Mutating a nanobody against a bacterial aminotransferase

A loop tyrosine, approached by all three CDRs of the starting nanobody, marks the site on the target, a bacterial aminotransferase class I/class II large domain-containing protein. All structures and binding effects here are computed, and none is measured.

Target sequence: MFDMLASAGDLRDRLKENTRYFREQMTAAGFDIKPGVHPIVPVMIYDAPKAQAMAAALLEEGIYVTGFFYPVVPQGQARIRTQMSAAHTREHLDRAIAAFTKVGRKLGVIGG

Starting nanobody, 124 residues: QVQLVESGGSLVQPGGSLRLSCAASGRTSSIDVMGWFRQAPGKEREFVAAIIWSGGGTNYADSAKGRFTLSRDNTKNTVYLQMNSLKPDDTAVYYCAALTGFGFLAFPEFFNYWGQGTQVTVSS

Co-folded model of the target and the binder:
């Protein structure tokens, strides 16, 4: 279905759009997303136990995220990191956002 | 910048066992998850199992639970898929894949690096 011969410009445009969409939807769901356009998207959680619990719960949902905690980042600056790709579809992004929202509400990372 | 090489694919009788290996080389410090997918003729590539590189967590597809076990050598950039109680439906090309950063484990689109595959055939 996807044409593997797509140009470098087409892939770059898809990456930008996927990144814009993910950042917007995660922010709308209540997550703390720094402003920007970069496809690496940190989700700020600050509290290390909550960040660890969120990464574990997402894995149970079949989603891997990279968790960052002290000493890799300063105390109080814990986060989980996502990375967008041109290969991601809108459906994949919507499923990810839904899983983040479900887990984030359960764990008190975002407001109910 | 990461290369993955599968080995261990073979012809085996139903009920038999087989162990697949996947060796990673290159900038392997970037790998967060190693996983296995498989593709039978005429079907889409499907998730089999994944292991968290740093911390021992695993996730298995329903078709693999109870029969397949992923493990990692503590000192090597290698994962192993032990497949027991093999069935004809397990016949497929098995692909090792590596994920960095973020993704749904069930969807191949989220995996950044792929091996070339190893054939497993379960037939009498």
């Amino acid at each position: 279905m996807f044409d593997m011969l797509a140009s470098a410009g087409d892939l770059r445009d898809r990456l930008k759009e996927n990144t814009r969409y993910f950042r917007e939807q995660m922010t709308a769901a209540g997550f703390d997303i720094k402003p920007g356009v970069h496809p690496i998207v940190p989700v700020m959680i600050y509290d290390a136990p909550k960040a660890q619990a969120m990464a574990a719960a997402l894995l149970e949902e079949g989603i891997y995220v990279t968790g960052f905690f002290y000493p890799v980042v300063p105390q109080g600056q814990a986060r989980i990191r996502t990375q967008m790709s041109a290969a991601h579809t809108r459906e994949h992004l919507d499923r990810a956002i839904a899983a983040f929202t479900k887990v984030g509400r359960k764990l008190g990372v975002i407001g109910g | 910048q990461v290369q993955l090489v599968e080995s261990g694919g073979s012809l085996v009788q139903p009920g038999g066992s087989l162990r697949l290996s996947c060796a990673a080389s290159g900038r392997t410090s970037s790998i967060d998850v190693m996983g296995w997918f498989r593709q039978a003729p005429g079907k889409e590539r499907e998730f089999v199992a994944a292991i968290i590189w740093s911390g021992g967590g695993t996730n298995y597809a329903d078709s693999a639970k109870g029969r397949f076990t992923l493990s990692r050598d503590n000192t090597k950039n290698t994962v192993y898929l032990q497949m027991n109680s093999l069935k004809p439906d397990d016949t497929a090309v098995y692909y090792c894949a590596a994920l960095t950063g973020f993704g749904f484990l069930a969807f191949p689109e989220f995996f950044n690096y792929w091996g070339q595959g190893t054939q497993v055939t379960v037939s009498s």

Numbering is sequential along each chain, with no antibody scheme. The tyrosine is target Y64, in a loop running from G62 to V65. Around it the target presents helical L59, H92, R95 and A96, strand residues T82 and Q83, and a loop bearing H88. Every mutation is in the binder and is compared with the baseline, the best design so far.

Round 1. If the binder undergoes F102->M, its complex with the target is predicted to form less readily. In CDR3, F102 nestles among target I63, V65, T82, Q83, M84, H88 and F100. Methionine keeps only V65 and T82, and binder L99 loses target Y64. A flexible chain probably fills this largely nonpolar pocket less well than a ring. F102 stays.

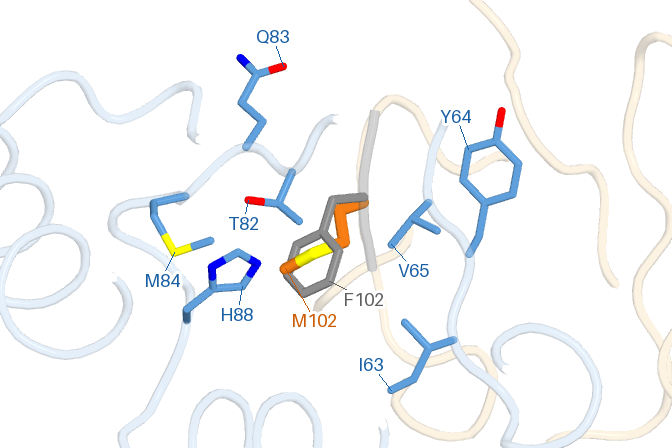
F102->M, with the old side chain gray, the new one orange, and target residues including I63, V65 and T82 blue. Dashes in these pictures mark polar contacts in a single prediction; the text follows the consensus of the predictions, so the two can differ.

Round 2. F104->T is predicted to weaken binding. This CDR3 ring spans target I63 and the helical H92, R95 and A96, whereas threonine reaches only I63. The short side chain seems unable to bridge loop and helix, and the mutation is dropped.

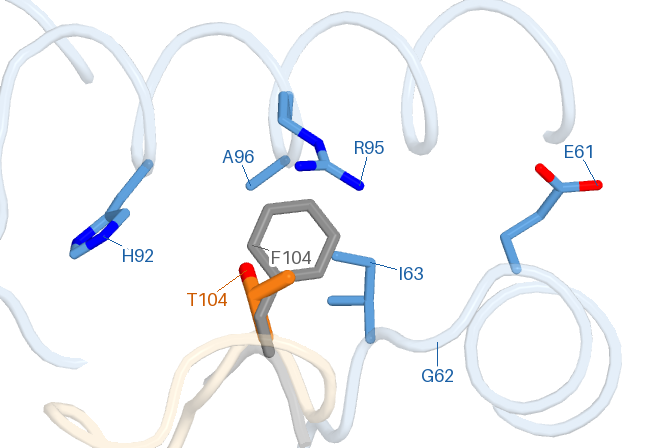
F104->T beside target I63, H92, R95 and A96.

Round 3. I52->V is expected to improve binding. This CDR2 position rests against target L59 and Y64 both before and after. Valine is a carbon smaller and still suits a hydrophobic patch, but the contacts do not explain the gain. V52 enters the baseline.

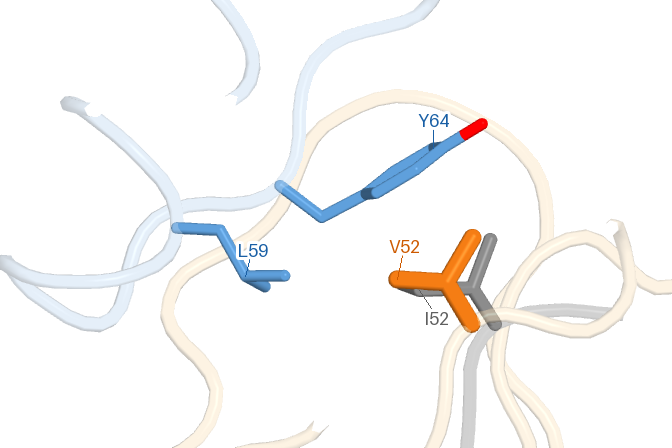
I52->V beside target L59 and Y64.

Round 4. In the G57->M variant, predicted recognition of the target is about equal to the baseline's. The CDR2 glycine only grazes target L59. Methionine lies against target A56 and L59, and the backbone of binder G101 gains a hydrogen bond to target T66. The added contacts bring no clear benefit, so G57 stays.

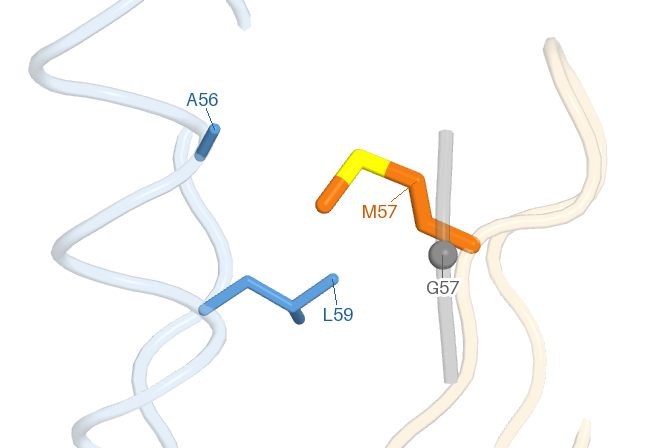
G57->M beside target A56 and L59.

Round 5. For this binder, F102->T greatly hinders modelled binding. In the current baseline the ring touches target I63, V65, T82, Q83 and H88. Threonine touches target Y64 and V65 and hydrogen-bonds to the Q83 backbone. Binder N59 gains a bond to the backbone of target E60, while binder L99 loses target Y64. The new polar bonds apparently cannot replace the ring's packing, and F102 stays.

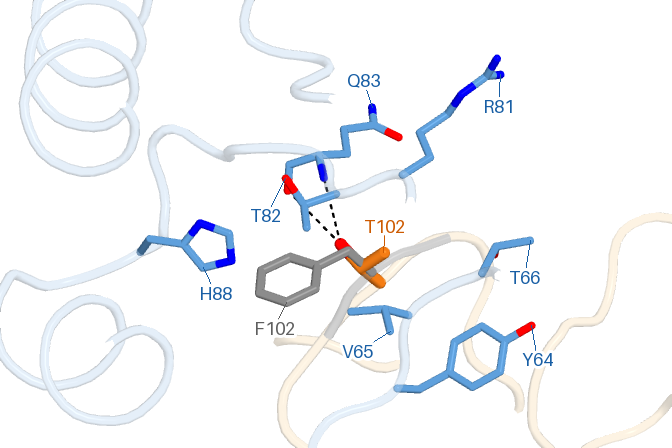
F102->T among target Y64, V65, T82 and Q83.

Round 6. According to the structural model, F104->Y leaves binding largely unaffected. The baseline phenylalanine meets target I63, H92 and A96; tyrosine keeps I63 and A96 and trades H92 for G62 and R95. Read with round 2, this suggests that either aromatic ring can bridge loop and helix. The baseline keeps F104.

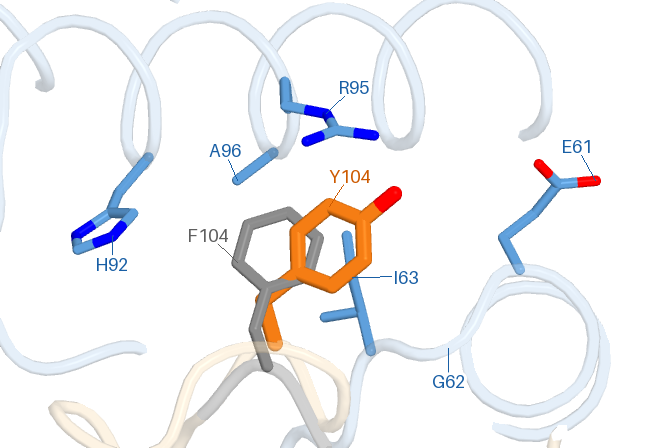
F104->Y beside target G62, I63, H92, R95 and A96.

Round 7. With G103->Y, the complex is predicted to form far less readily. This CDR3 glycine makes a backbone-to-backbone hydrogen bond with target Y64, and so does tyrosine. Binder N59 gains a bond to the target E60 backbone and binder F104 reaches target H88, but binder L99 leaves Y64. The contacts do not readily explain so large a loss; the loop may need glycine's small size or backbone freedom. G103 stays.

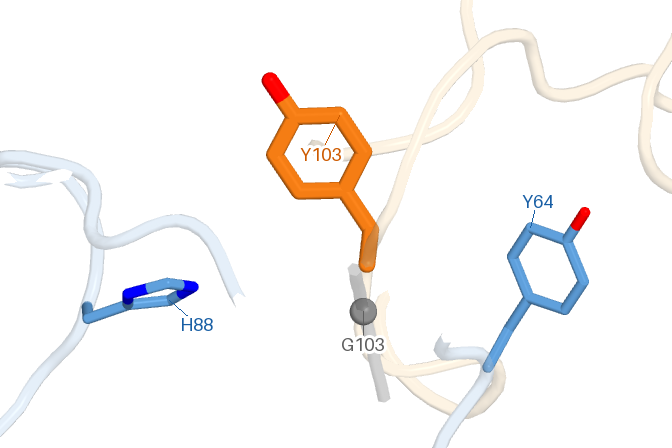
G103->Y beside target Y64 and H88.

Round 8. F102->L is predicted to weaken binding sharply. Leucine keeps target V65 and T82 and reaches target F100, but gives up I63, Q83 and H88. As with methionine, hydrophobicity alone seems insufficient, which points to a pocket that prefers a broad, flat side chain. The mutation is dropped.

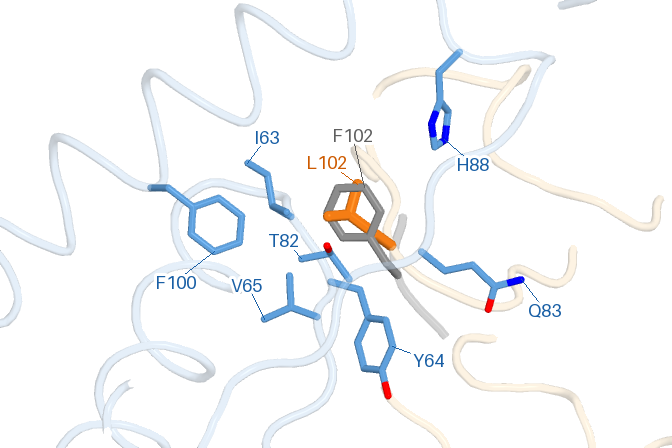
F102->L among target I63, V65, T82 and F100.

Round 9. F107->I is expected to leave binding about as is. In CDR3, F107 leans on target H92 and R95, and isoleucine holds only H92. The ring's contact with the arginine appears dispensable, but with nothing gained the baseline keeps F107.

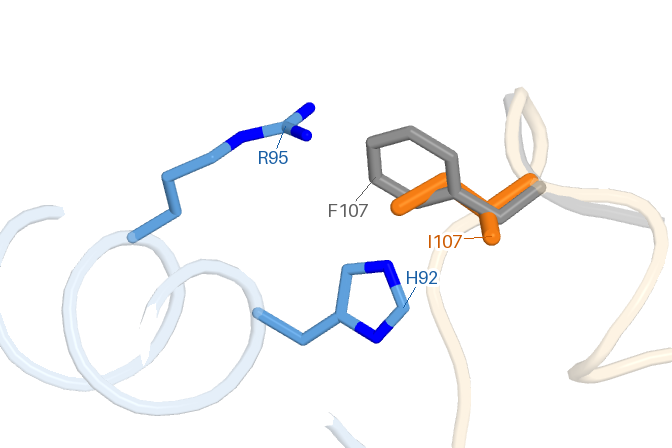
F107->I beside target H92 and R95.

Round 10. In the F110->H variant, computed recognition roughly matches the baseline's. Either ring at this CDR3 position sits against target H88 and H92. These histidines are themselves polar, which may be why they accept a more polar partner. F110 stays.

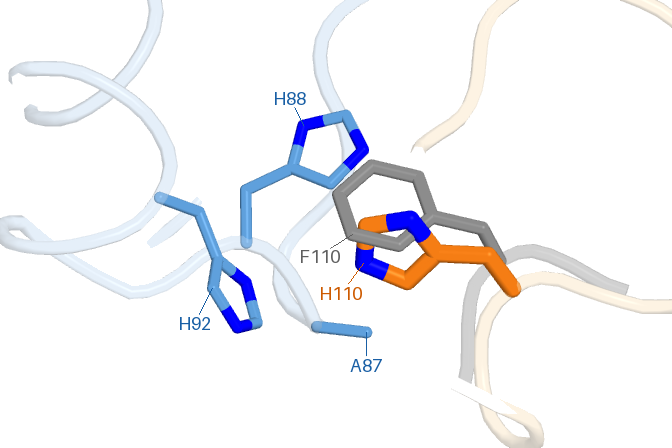
F110->H beside target A87, H88 and H92.

Round 11. For this binder, T58->Y is essentially neutral for predicted binding. Threonine and tyrosine alike only brush target L59 from CDR2, so the larger side chain seems to find little to hold. Binder N59 gains a hydrogen bond to the target E60 backbone without evident benefit. T58 stays.

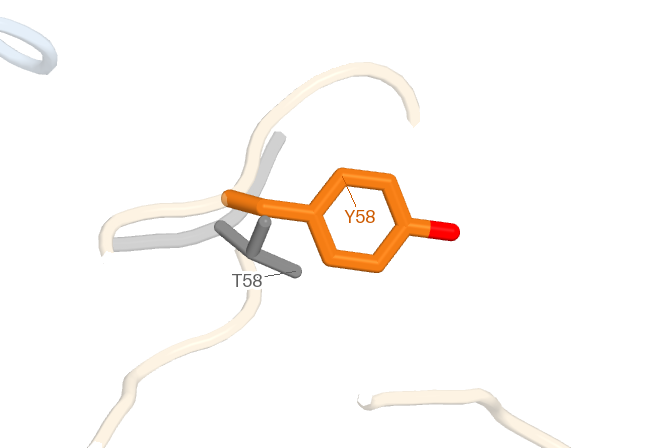
T58->Y, with no target residue near enough to be drawn.

Round 12. According to the model, N59->I has little effect on binding. The CDR2 asparagine hydrogen-bonds to the backbone of target L59, and isoleucine makes nonpolar contact with that residue instead. The backbone of binder G101 gains a bond to target T66, while binder L105 stops packing against target G62. These exchanges may roughly cancel, and N59 is kept.

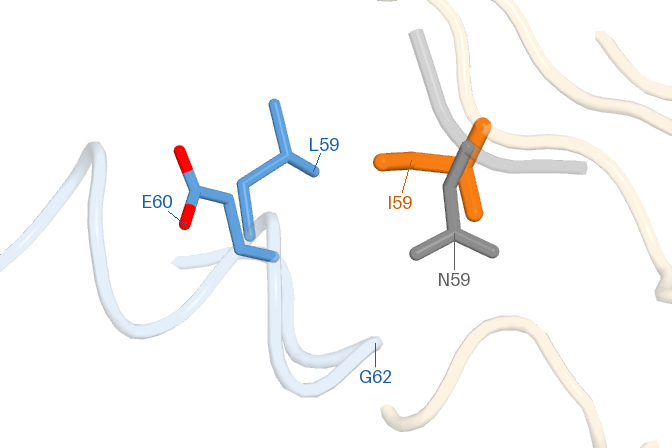
N59->I beside target L59, E60 and G62.

Round 13. If the binder undergoes L99->I, the complex is predicted to form about as readily. The CDR3 leucine touches target Y64, while isoleucine makes no lasting target contact. This contact therefore seems to matter little, and its loss probably does not explain rounds 1, 5 and 7. L99 stays.

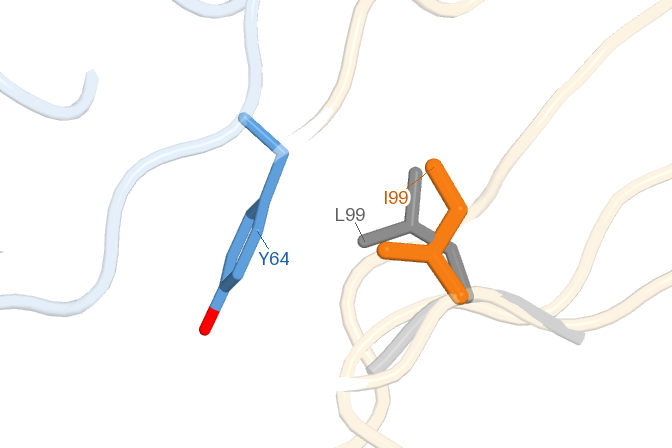
L99->I beside target Y64.

Round 14. V33->A is predicted to weaken binding severely. In CDR1, V33 presses against target Y64, and alanine has no stable contact with the target. In contrast to binder L99, the valine appears to give the tyrosine ring important nonpolar support, though it may also brace the binder's own loops. V33 stays.

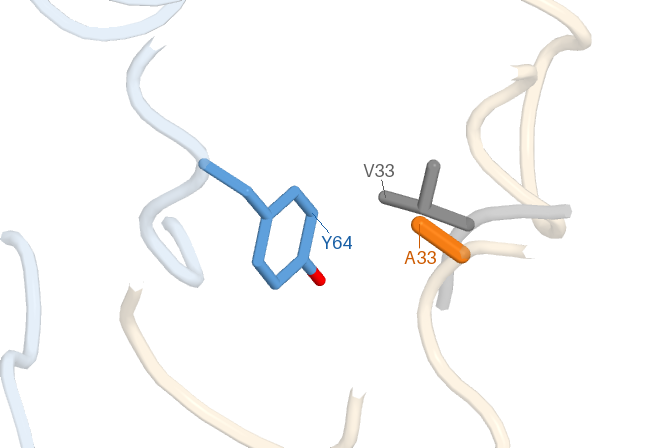
V33->A beside target Y64.

Round 15. T100->R is expected to improve binding. Neither residue at this CDR3 position holds a steady contact with the target. Elsewhere, binder N59 gains a hydrogen bond to the target E60 backbone and binder F110 reaches target A87. The effect may be indirect, through the set of the loop, but the E60 bond also appears in neutral and poorer variants, so the cause is uncertain. R100 joins V52 in the baseline.

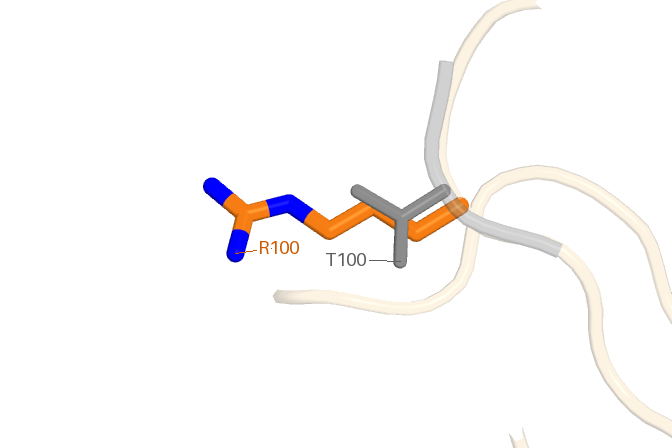
T100->R, with no target residue within drawing range.

Round 16. In the L105->N variant, predicted recognition is far poorer than in the baseline. This CDR3 leucine lies against target G62 and shares a backbone-to-backbone hydrogen bond with it. The variant cannot be placed reliably on the target, so its contacts are unknown. Leucine may shield that bond from water in a way polar asparagine cannot. L105 stays.

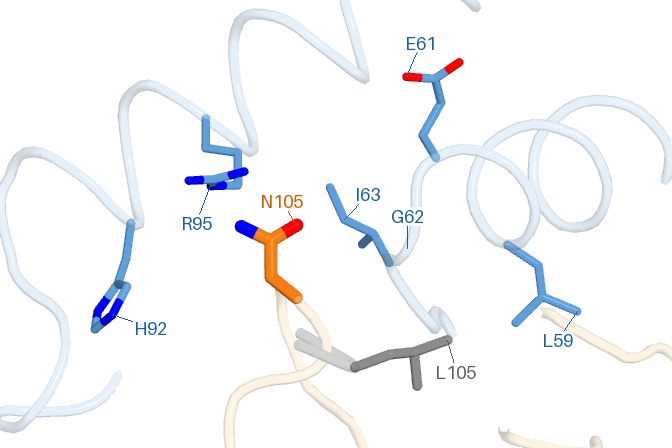
L105->N, laid onto the earlier design's pose, beside target L59, E61, G62 and I63.

Round 17. For this binder, F102->W is about neutral for modelled binding. Tryptophan keeps target I63, V65, T82 and Q83, loses H88, adds M84, A96 and F100, and hydrogen-bonds to the Q83 backbone. Binder G101 gains hydrogen bonding to target T66, and binder F104 trades target H92 for G62. Binder N59 and F110 lose target E60 and A87, respectively. The result fits a pocket that prefers aromatics, with the extra packing perhaps offset by the losses. F102 stays.

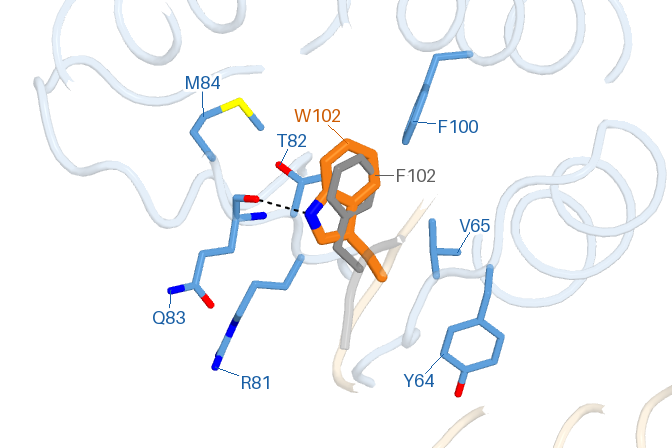
F102->W among target V65, T82, Q83, M84 and F100.

Round 18. According to the model, F107->Q leaves binding much the same. Like isoleucine, glutamine keeps target H92 and loses R95, so this position seems to accept polar and nonpolar side chains alike. The baseline is unchanged.

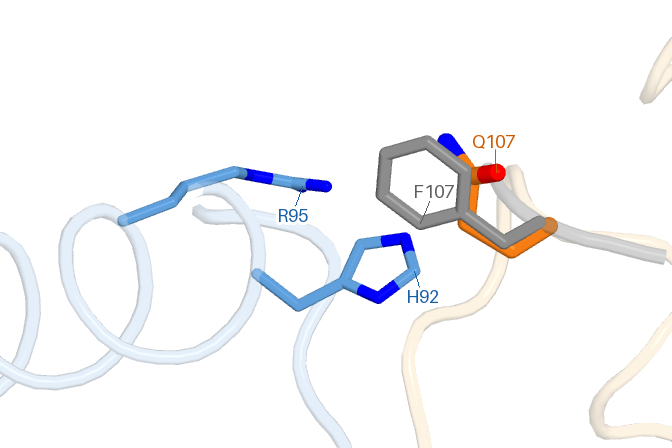
F107->Q beside target H92 and R95.

Round 19. With G103->I, the complex is predicted to form far less readily. The backbone bond to target Y64 survives, isoleucine meets target I63 and T82, and binder L105 reaches Y64. However, binder F102 loses target I63, V65 and T82, as though crowded out by its neighbor. Since tyrosine also fares badly without that displacement, the broader problem is probably bulk or stiffness at this point in the loop. G103 stays.

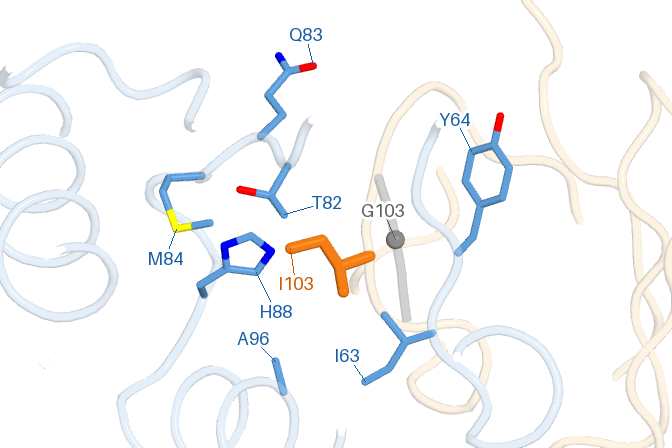
G103->I among target I63, Y64, T82 and Q83.

The best design overall carries I52->V + T100->R. Its modelled interface is confident, and it is predicted to bind far better than the starting nanobody.

Final sequence: QVQLVESGGSLVQPGGSLRLSCAASGRTSSIDVMGWFRQAPGKEREFVAAIVWSGGGTNYADSAKGRFTLSRDNTKNTVYLQMNSLKPDDTAVYYCAALRGFGFLAFPEFFNYWGQGTQVTVSS

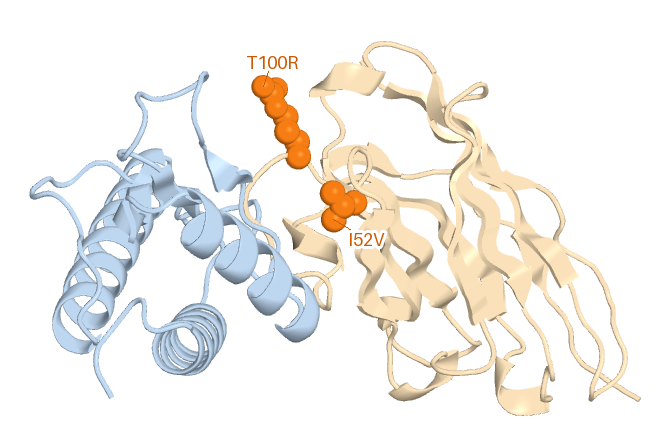
The whole final complex, with the target pale blue, the binder pale orange, and the side chains from I52->V + T100->R as orange spheres.

The predictions favor a binder whose CDR3 pairs its backbone with target G62 and Y64 while placing aromatic rings on the surface alongside. Binder position 102 needs phenylalanine or tryptophan in the pocket around target I63, V65 and T82, and binder position 104 needs phenylalanine or tyrosine between target I63 and the nearby helix. Glycine is favored at binder position 103 and leucine at 105. Against target Y64, the predictions favor valine at binder positions 33 and 52. They also prefer arginine to threonine at binder position 100, for reasons that remain unclear.

Binder positions 57, 58, 59, 99, 107 and 110 tolerate the substitutions tried, with no clear predicted gain. The changes to avoid in the binder are a nonaromatic residue at 102, bulk at 103, a small polar residue at 104 or 105, and a shorter side chain at 33.